User: The target is an Hpt domain-containing protein from Chloroflexota, possibly one domain of it, and the site lies across its helices. The binder is a nanobody, with residues numbered sequentially along each chain.

Target: MTILDMNVFNNLKDSTGADFILELLSAFFEDAENQMEQMRTSMATQDVETFRRAAHSLKSNAATFGAMELSSLARELETMARNENLEAGNRLEDLKDAFEKVKIMLNELR

Starting nanobody: QVQLVESGGGLVQPGGSLRLSCAASGFTLDDYLMTWVRQAPGKGPEWIAVIQNGLGLTRTDSTKGRFTISRDNAKNTLYLQMTSLKPEDTALYYCAKLEQDSPQPLYRGPGTQVTVSS

Predicted structure:
């Protein structure tokens, strides 16, 4: 799975313009942190719907920026939550690692 | 079956306000990242606002805090509140849905015209 799809990212940058993409990236990073924290806390309380919505949001936003590895991991977690299964194992750690990798790449392409 | 229909545009004097609406059918707004885009004559499209999971972000350089994106999930409707309108805000405004499982296409509505003129 590709960490960052450059065609997707460049198409977004071309569409939004060079200035607005910076605002969107900052918002994406902040939101991704919030969604991963909601997944962690909702897993602890067994709040399946909150977990599912957070995973769904991260999947969608990551795909928008071309962060395909991150999006794929979030999709797996969303699917598990739809089946009322929050036994994520190491998946939340894997999700955080994928985010940090793509954040570095996206920051270098500013 | 998916439809986005914008409304609320029109002719307004500088300094005026408008609220644009985007009625969605065939899908639930809350499940998708939504955007407002405008296209002025002779210019390319400009993304001016994005909303995800109730968190809205409007473009700070072109709108300078004058525009606010929001949504009403009960009505499945997206809004753009515009204030202190200027002639350079004259454009076709449309909402668009970003596909969750595709990196590419915006599904957009036909748009609503905003004209700011003395």
């Amino acid at each position: 799975m590709t960490i960052l799809d450059m065609n997707v990212f460049n198409n977004l940058k071309d569409s939004t313009g060079a200035d607005f993409i910076l605002e969107l990236l900052s918002a994406f990073f902040e939101d991704a942190e919030n969604q991963m924290e909601q997944m962690r806390t909702s897993m602890a309380t067994q709040d399946v719907e909150t977990f599912r919505r957070a995973a769904h949001s991260l999947k969608s936003n990551a795909a928008t920026f071309g962060a395909m590895e991150l999006s794929s991991l979030a999709r797996e977690l969303e699917t598990m939550a739809r089946n009322e299964n929050l036994e994520a194992g190491n998946r939340l750690e894997d999700l955080k690692d994928a985010f940090e990798k793509v954040k570095i790449m996206l920051n270098e392409l500013r | 079956q998916v439809q986005l229909v914008e409304s609320g545009g029109g002719l307004v004097q500088p300094g005026g306000s408008l609220r644009l609406s985007c009625a969605a059918s065939g899908f639930t707004l809350d499940d998708y990242l939504m955007t407002w885009v405008r296209q002025a004559p002779g210019k390319g499209p400009e993304w001016i606002a994005v909303i995800q999971n109730g968190l809205g972000l409007t473009r700070t350089d072109s709108t300078k805090g004058r525009f606010t994106i929001s949504r009403d999930n009960a009505k499945n409707t997206l809004y753009l509140q515009m204030t202190s309108l200027k002639p350079e805000d004259t454009a076709l405004y449309y909402c668009a849905k970003l596909e969750q499982d595709s990196p590419q296409p915006l599904y957009r509505g036909p748009g609503t015209q905003v004209t700011v003129s003395s």

How do they meet?

Reply: Every structure here is predicted, and every outcome rests on interface scores computed from those structures, not on measurement. The binder's W47, V50, L57 and R59 gather around a patch containing the target's F20 and L24. Binder Q52, N53 and Q100 hydrogen-bond to target N61, S57 and S60, respectively, and binder T60 bonds to target E23.

User: What does the first step, V50S, do?

Reply: V50, in CDR2, rests against target F20 and L24. The change is inferior by the score, so the starting design remains the running best. No reliable pose emerges with serine, whose small polar side chain probably suits this hydrophobic patch poorly.

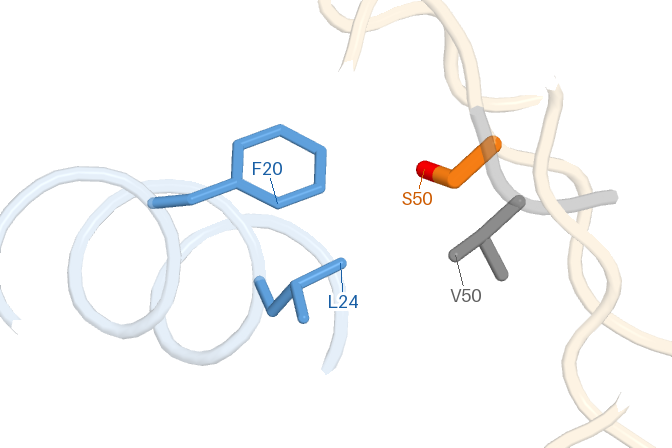
V50S beside target F20 and L24, with the old side chain gray, the new one orange and target residues blue. Dashes in these pictures mark polar contacts in a single prediction; some don't hold up in repeat predictions, and the text doesn't count them.

User: What about N53Y?

Reply: N53, also in CDR2, touches and hydrogen-bonds to target S57. The predicted effect is neutral, and the change is not kept. Tyrosine lies against target S57 and S60 without the bond, so added packing may offset the lost polar contact.

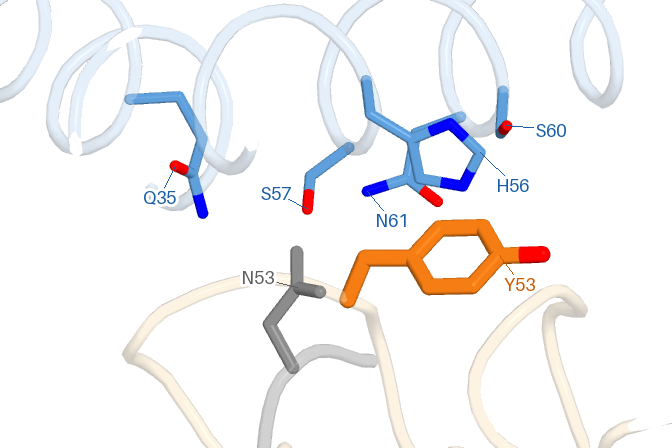
N53Y with target Q35, H56, S57, S60 and N61.

User: And L33Q, in CDR1?

Reply: L33 only grazes target T64. Glutamine has a negative predicted effect and is dropped. The binder can no longer be placed with confidence. So light a contact hardly explains that, though leucine may support the binder's own loops.

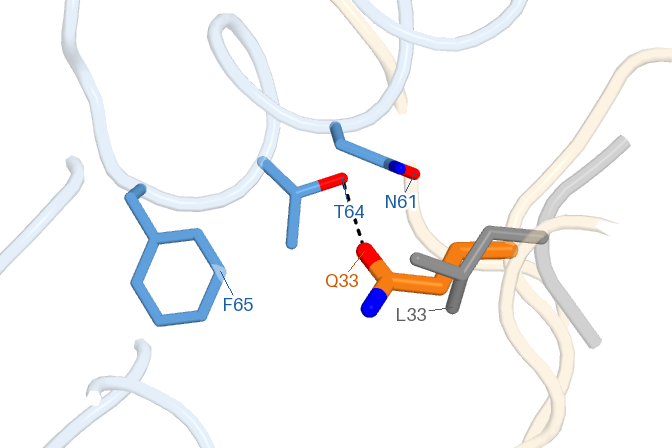
L33Q near target N61, T64 and F65.

User: How does R59A fare?

Reply: R59, in CDR2, lies against target F20 and hydrogen-bonds to the backbone of target T16. The score is about level, and arginine stays. Alanine brushes target F20, E23, L24 and A27 in a shifted pose. Binder L57 moves from target E23 and L24 to A27 and F28, while binder T60 loses its backbone bond to E23. The gains and losses may cancel.

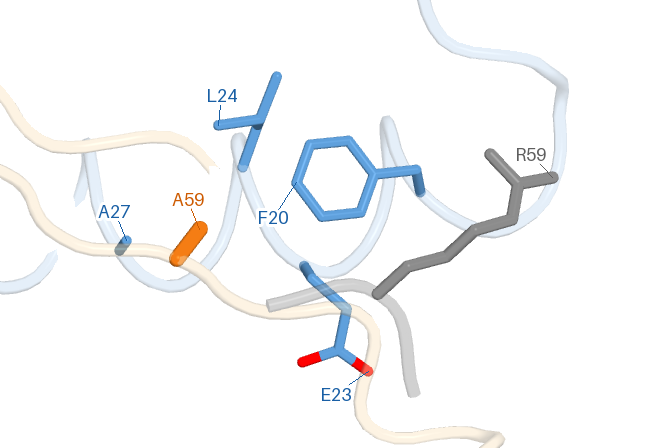
R59A with target F20, E23, L24 and A27, the old binder overlaid on the new pose.

User: What happens with L33N?

Reply: This again replaces the leucine that skims target T64. By the score it is inferior, and it is set aside. Like glutamine, asparagine yields no dependable pose, suggesting that a polar amide cannot fill leucine's hydrophobic role.

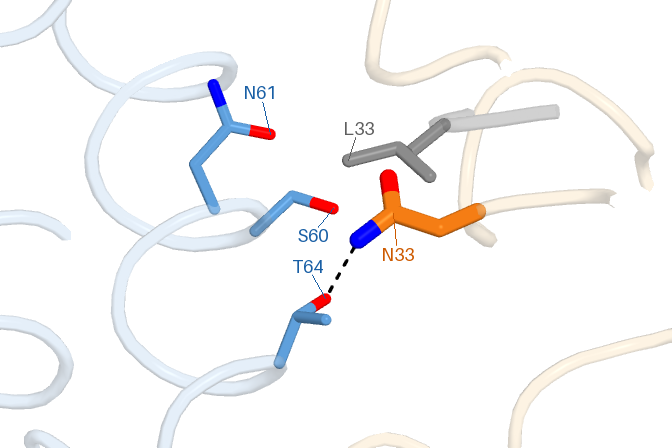
L33N near target S60, N61 and T64.

User: What about D101G, in CDR3?

Reply: D101 has no consistent contact with the target. The predicted effect is strongly positive, and D101G becomes the running best. Glycine lightly touches target V8, binder L57 gains packing against target A27, and binder R59 loses its bond to target T16. Removing a charged side chain, or freeing the backbone to bend, may let CDR3 settle more comfortably.

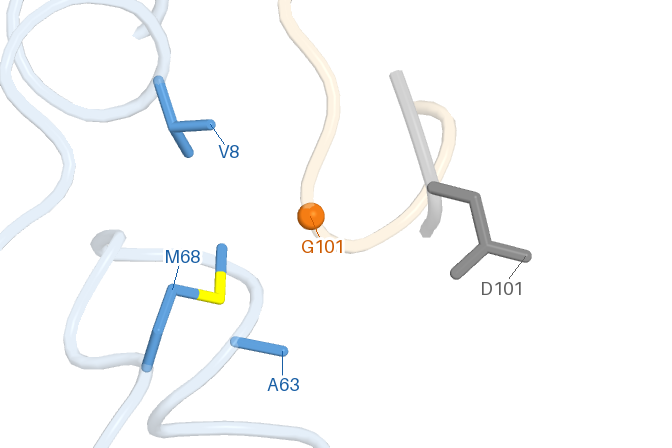
D101G with target V8, A63 and M68, the old binder overlaid on the new pose.

User: On that background, what does D30E do?

Reply: D30, in CDR1, makes no lasting target contact. The variant is inferior by the score and is not carried forward. Glutamate makes none either, but binder L55 loses its packing against target F28. The local contacts do not explain why.

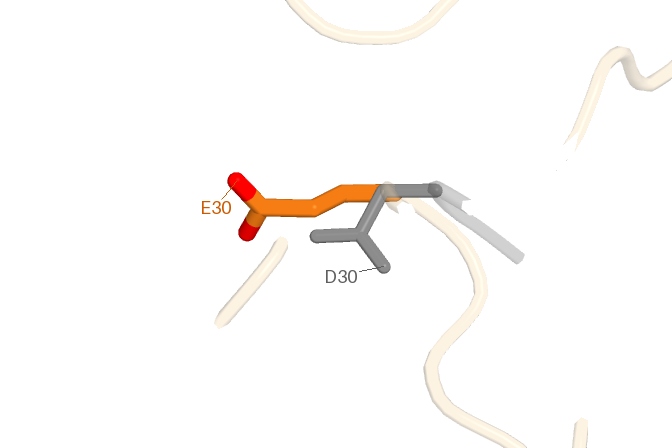
D30E, with no target residue near enough to draw.

User: And G101F?

Reply: G101 just reaches target V8. The predicted effect is strongly negative, so glycine stays. Phenylalanine meets target M68, while binder L55 loses target F28. Since both aspartate and phenylalanine trail glycine, small size or backbone freedom probably matters here, beyond removing charge.

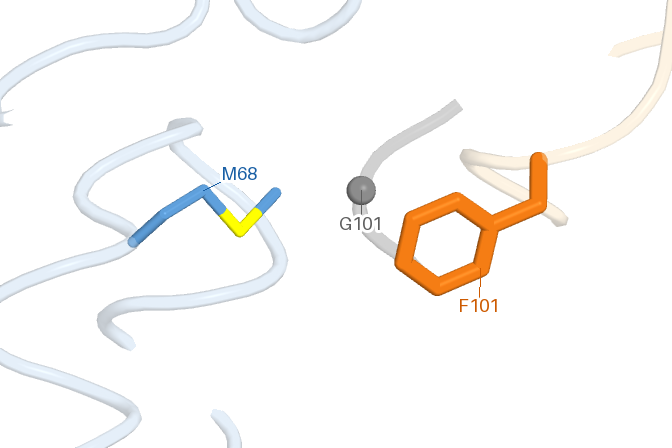
G101F with target M68, the old binder overlaid on the new pose.

User: What comes of L57F?

Reply: In the running best, this CDR2 leucine nestles against target F20, E23, L24 and A27. Phenylalanine is far inferior by the score and is discarded. It keeps only A27, and the pose shifts. New contacts form, including binder L33 with target F65, but binder W47, Q52 and N53 lose interactions with target L12, T64 and S57, respectively. The ring seems too bulky for leucine's place.

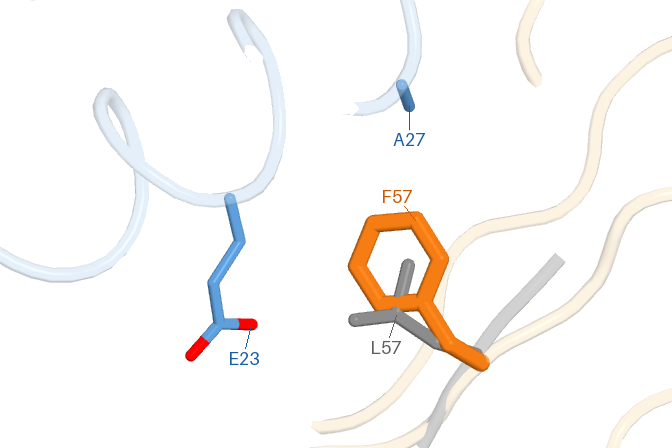
L57F with target E23 and A27, the old binder overlaid on the new pose.

User: And L57H?

Reply: It replaces the same leucine on target F20, E23, L24 and A27. The predicted effect is again strongly negative, and leucine remains. Histidine sits against target S26 and A27, with a shifted pose and the same losses elsewhere. Both rings leave F20 and L24, suggesting that this spot prefers a flexible aliphatic shape.

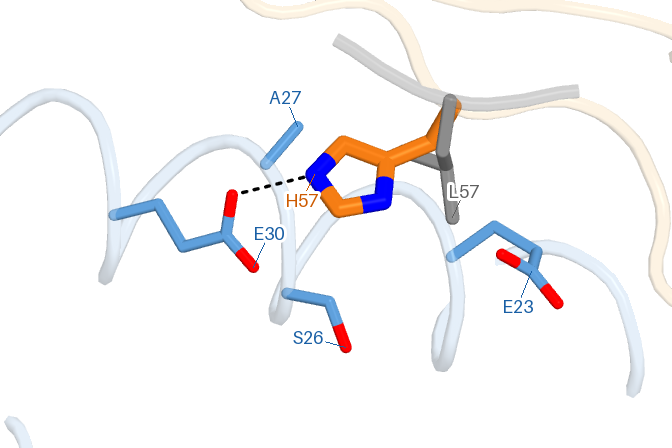
L57H with target E23, S26, A27 and E30, the old binder overlaid on the new pose.

User: What does D31G do in the binder's CDR1?

Reply: Binder D31 makes only glancing contact with target H56. By the score, glycine is far inferior and is not kept. It has no stable target contact, and binder L55 loses target F28. Aspartate may offer the histidine a useful polar partner, or glycine may loosen the loop.

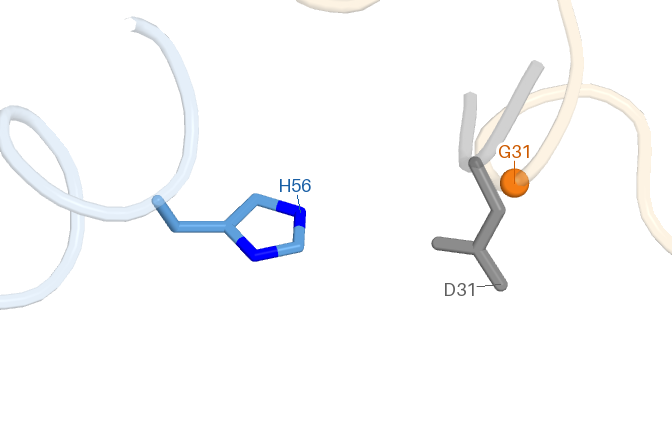
Binder D31G beside target H56.

User: How about T58P?

Reply: T58, in CDR2, brushes target F20 and E23. This step has a large negative predicted effect, leaving the running best unchanged. Proline holds no regular contact, and the binder adopts a different pose. Its constrained backbone and missing amide hydrogen plausibly distort the strand carrying binder L57 and R59.

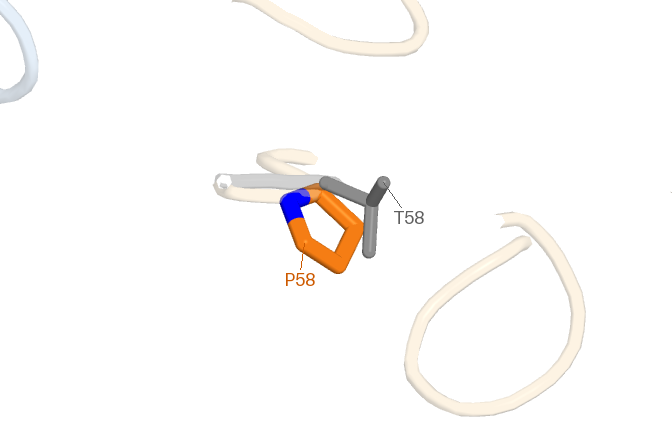
T58P, the old binder overlaid on the new pose, with no target residue near enough to draw.

User: What about Q52S?

Reply: In the running best, Q52 of CDR2 lies against target N61 and hydrogen-bonds to target T64. Serine is inferior by the score and is dropped. It only skims target S57 and N61. The pose shifts, binder N53 loses its bond to N61, and binder L55 leaves target F28. Serine is probably too short to reach T64.

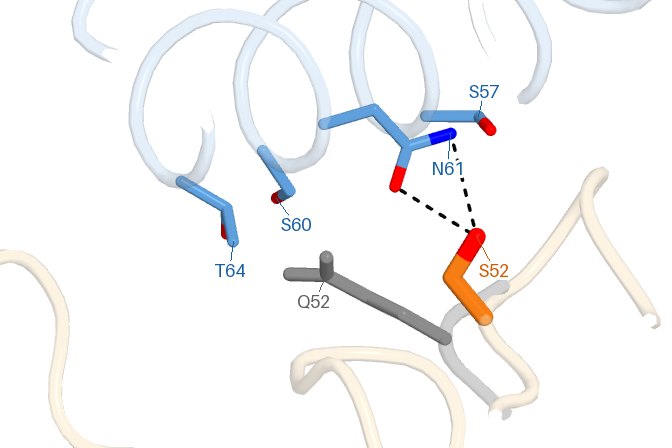
Q52S with target S57, S60, N61 and T64.

User: What does L33I do?

Reply: L33 now sits against target T64. The predicted effect is strongly negative, so leucine is retained. Isoleucine meets target N61 in a shifted pose. CDR3 gains contacts with target L12, A63 and T64, but binder Q52 loses N61 and T64, and binder W47 loses L12. Taken with the two amides, this suggests that leucine's shape matters as well as its hydrophobicity.

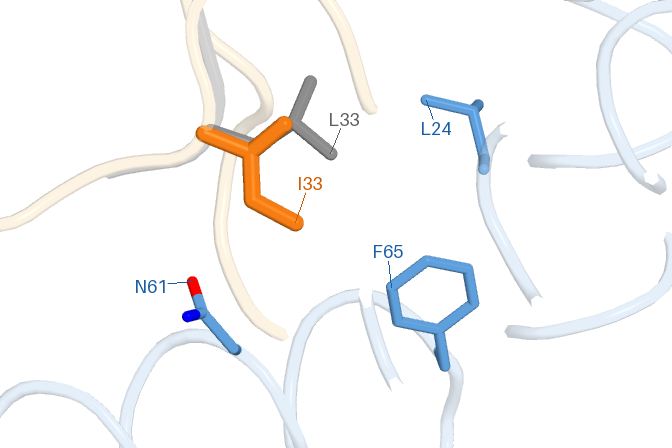
L33I with target L24, N61 and F65, the old binder overlaid on the new pose.

User: And L29I?

Reply: L29, in CDR1, has no persistent target contact. The change comes out inferior by the score and is left behind. Isoleucine has none either, yet binder L55 and L57 lose target F28 and A27, respectively. Altered packing inside the nanobody might be passed on to CDR2.

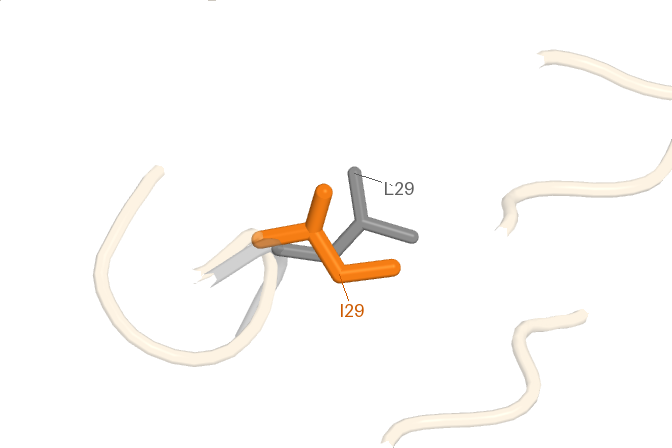
L29I, with no target residue near enough to draw.

User: How does Q52L compare?

Reply: Q52 touches target N61 and bonds to target T64. Leucine's predicted effect is negative, and glutamine stays. Leucine contacts target A27 and N61, and binder R59 regains its bond to target T16, but binder L55 loses target F28. Neither serine nor leucine keeps the T64 bond, so this position probably needs both reach and a polar tip.

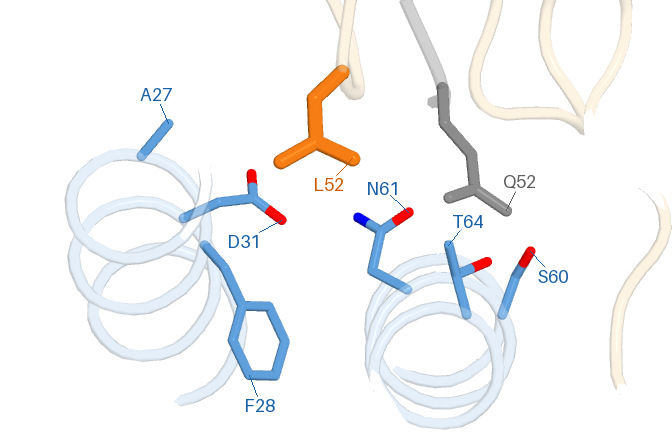
Q52L with target A27, F28, D31, S60, N61 and T64.

User: What happens with G54M?

Reply: G54, in CDR2, grazes the target's D31. Methionine is superior by the score, making G54M/D101G the running best. It lightly touches target D31, Q35 and S57, while hydrogen bonds appear from binder N53 to target S60 and from binder Q100 to target T64. Its own contacts are faint, so the benefit may come from how its neighbors are positioned.

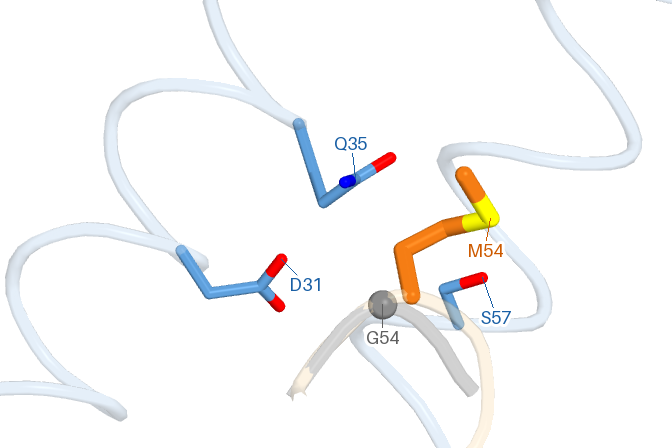
G54M with target D31, Q35 and S57.

User: And G56I?

Reply: G56, in the same loop, has no sustained target contact. The predicted effect is positive, and the change joins the running best. Isoleucine has no such contact either, while binder W47 loses target L12 and binder N53 loses its bond to target S60. The contacts do not explain the gain, though a stiffer loop is one possibility.

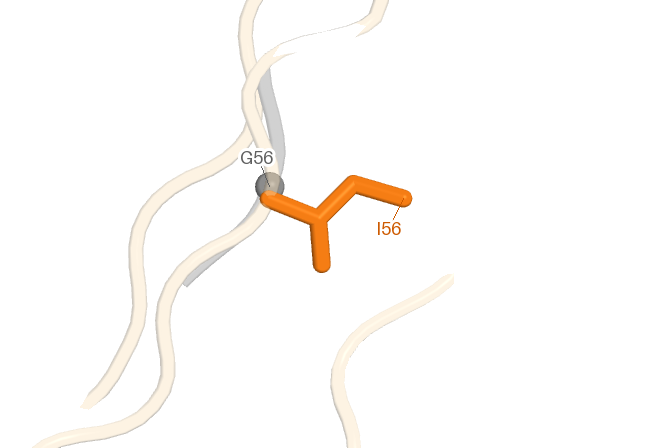
G56I, with no target residue near enough to draw.

User: Which design is best overall?

Reply: G54M/G56I/D101G, which is far superior to the start by the score and has a confidently predicted interface.

Final nanobody: QVQLVESGGGLVQPGGSLRLSCAASGFTLDDYLMTWVRQAPGKGPEWIAVIQNMLILTRTDSTKGRFTISRDNAKNTLYLQMTSLKPEDTALYYCAKLEQGSPQPLYRGPGTQVTVSS

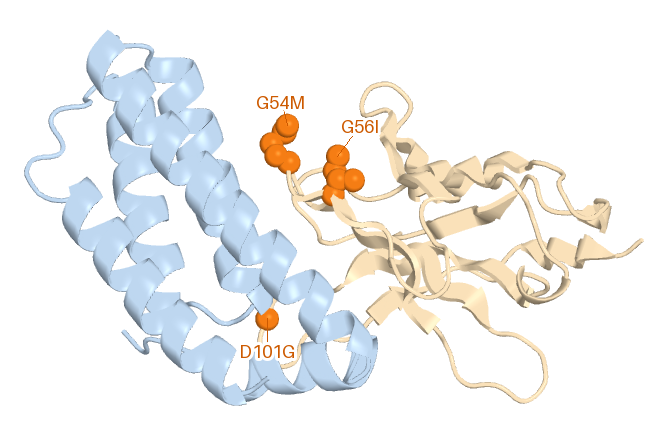
The whole final complex, target pale blue and binder pale orange, with the changes G54M/G56I/D101G as orange spheres.

User: What does this target want from a binder?

Reply: The predictions favor hydrophobic cover around target F20, L24, A27 and F28, supplied by binder W47, V50, L55 and L57. Loss of the L55 contact with F28 accompanies several inferior variants, although no step changes L55 itself.

Beside that patch, they favor polar side chains that can reach their partners. In the final model, binder Q52 bonds to target T64 and the S60 backbone, binder N53 to target N61, binder D31 to target H56, and binder T60 to target E23. Binder Q104 rests on target V8 and bonds to the T64 backbone. Binder positions 53 and 59 appear more tolerant, at least in the starting design.

In the binder's loops, the predictions favor leucine at 33, methionine at 54, isoleucine at 56 and especially glycine at 101. They disfavor serine at 50, serine or leucine at 52, rings at 57, proline at 58 and glycine at 31. Even conservative CDR1 changes at 29, 30 and 33 carry a predicted cost, so a residue with little target contact is not necessarily free to change.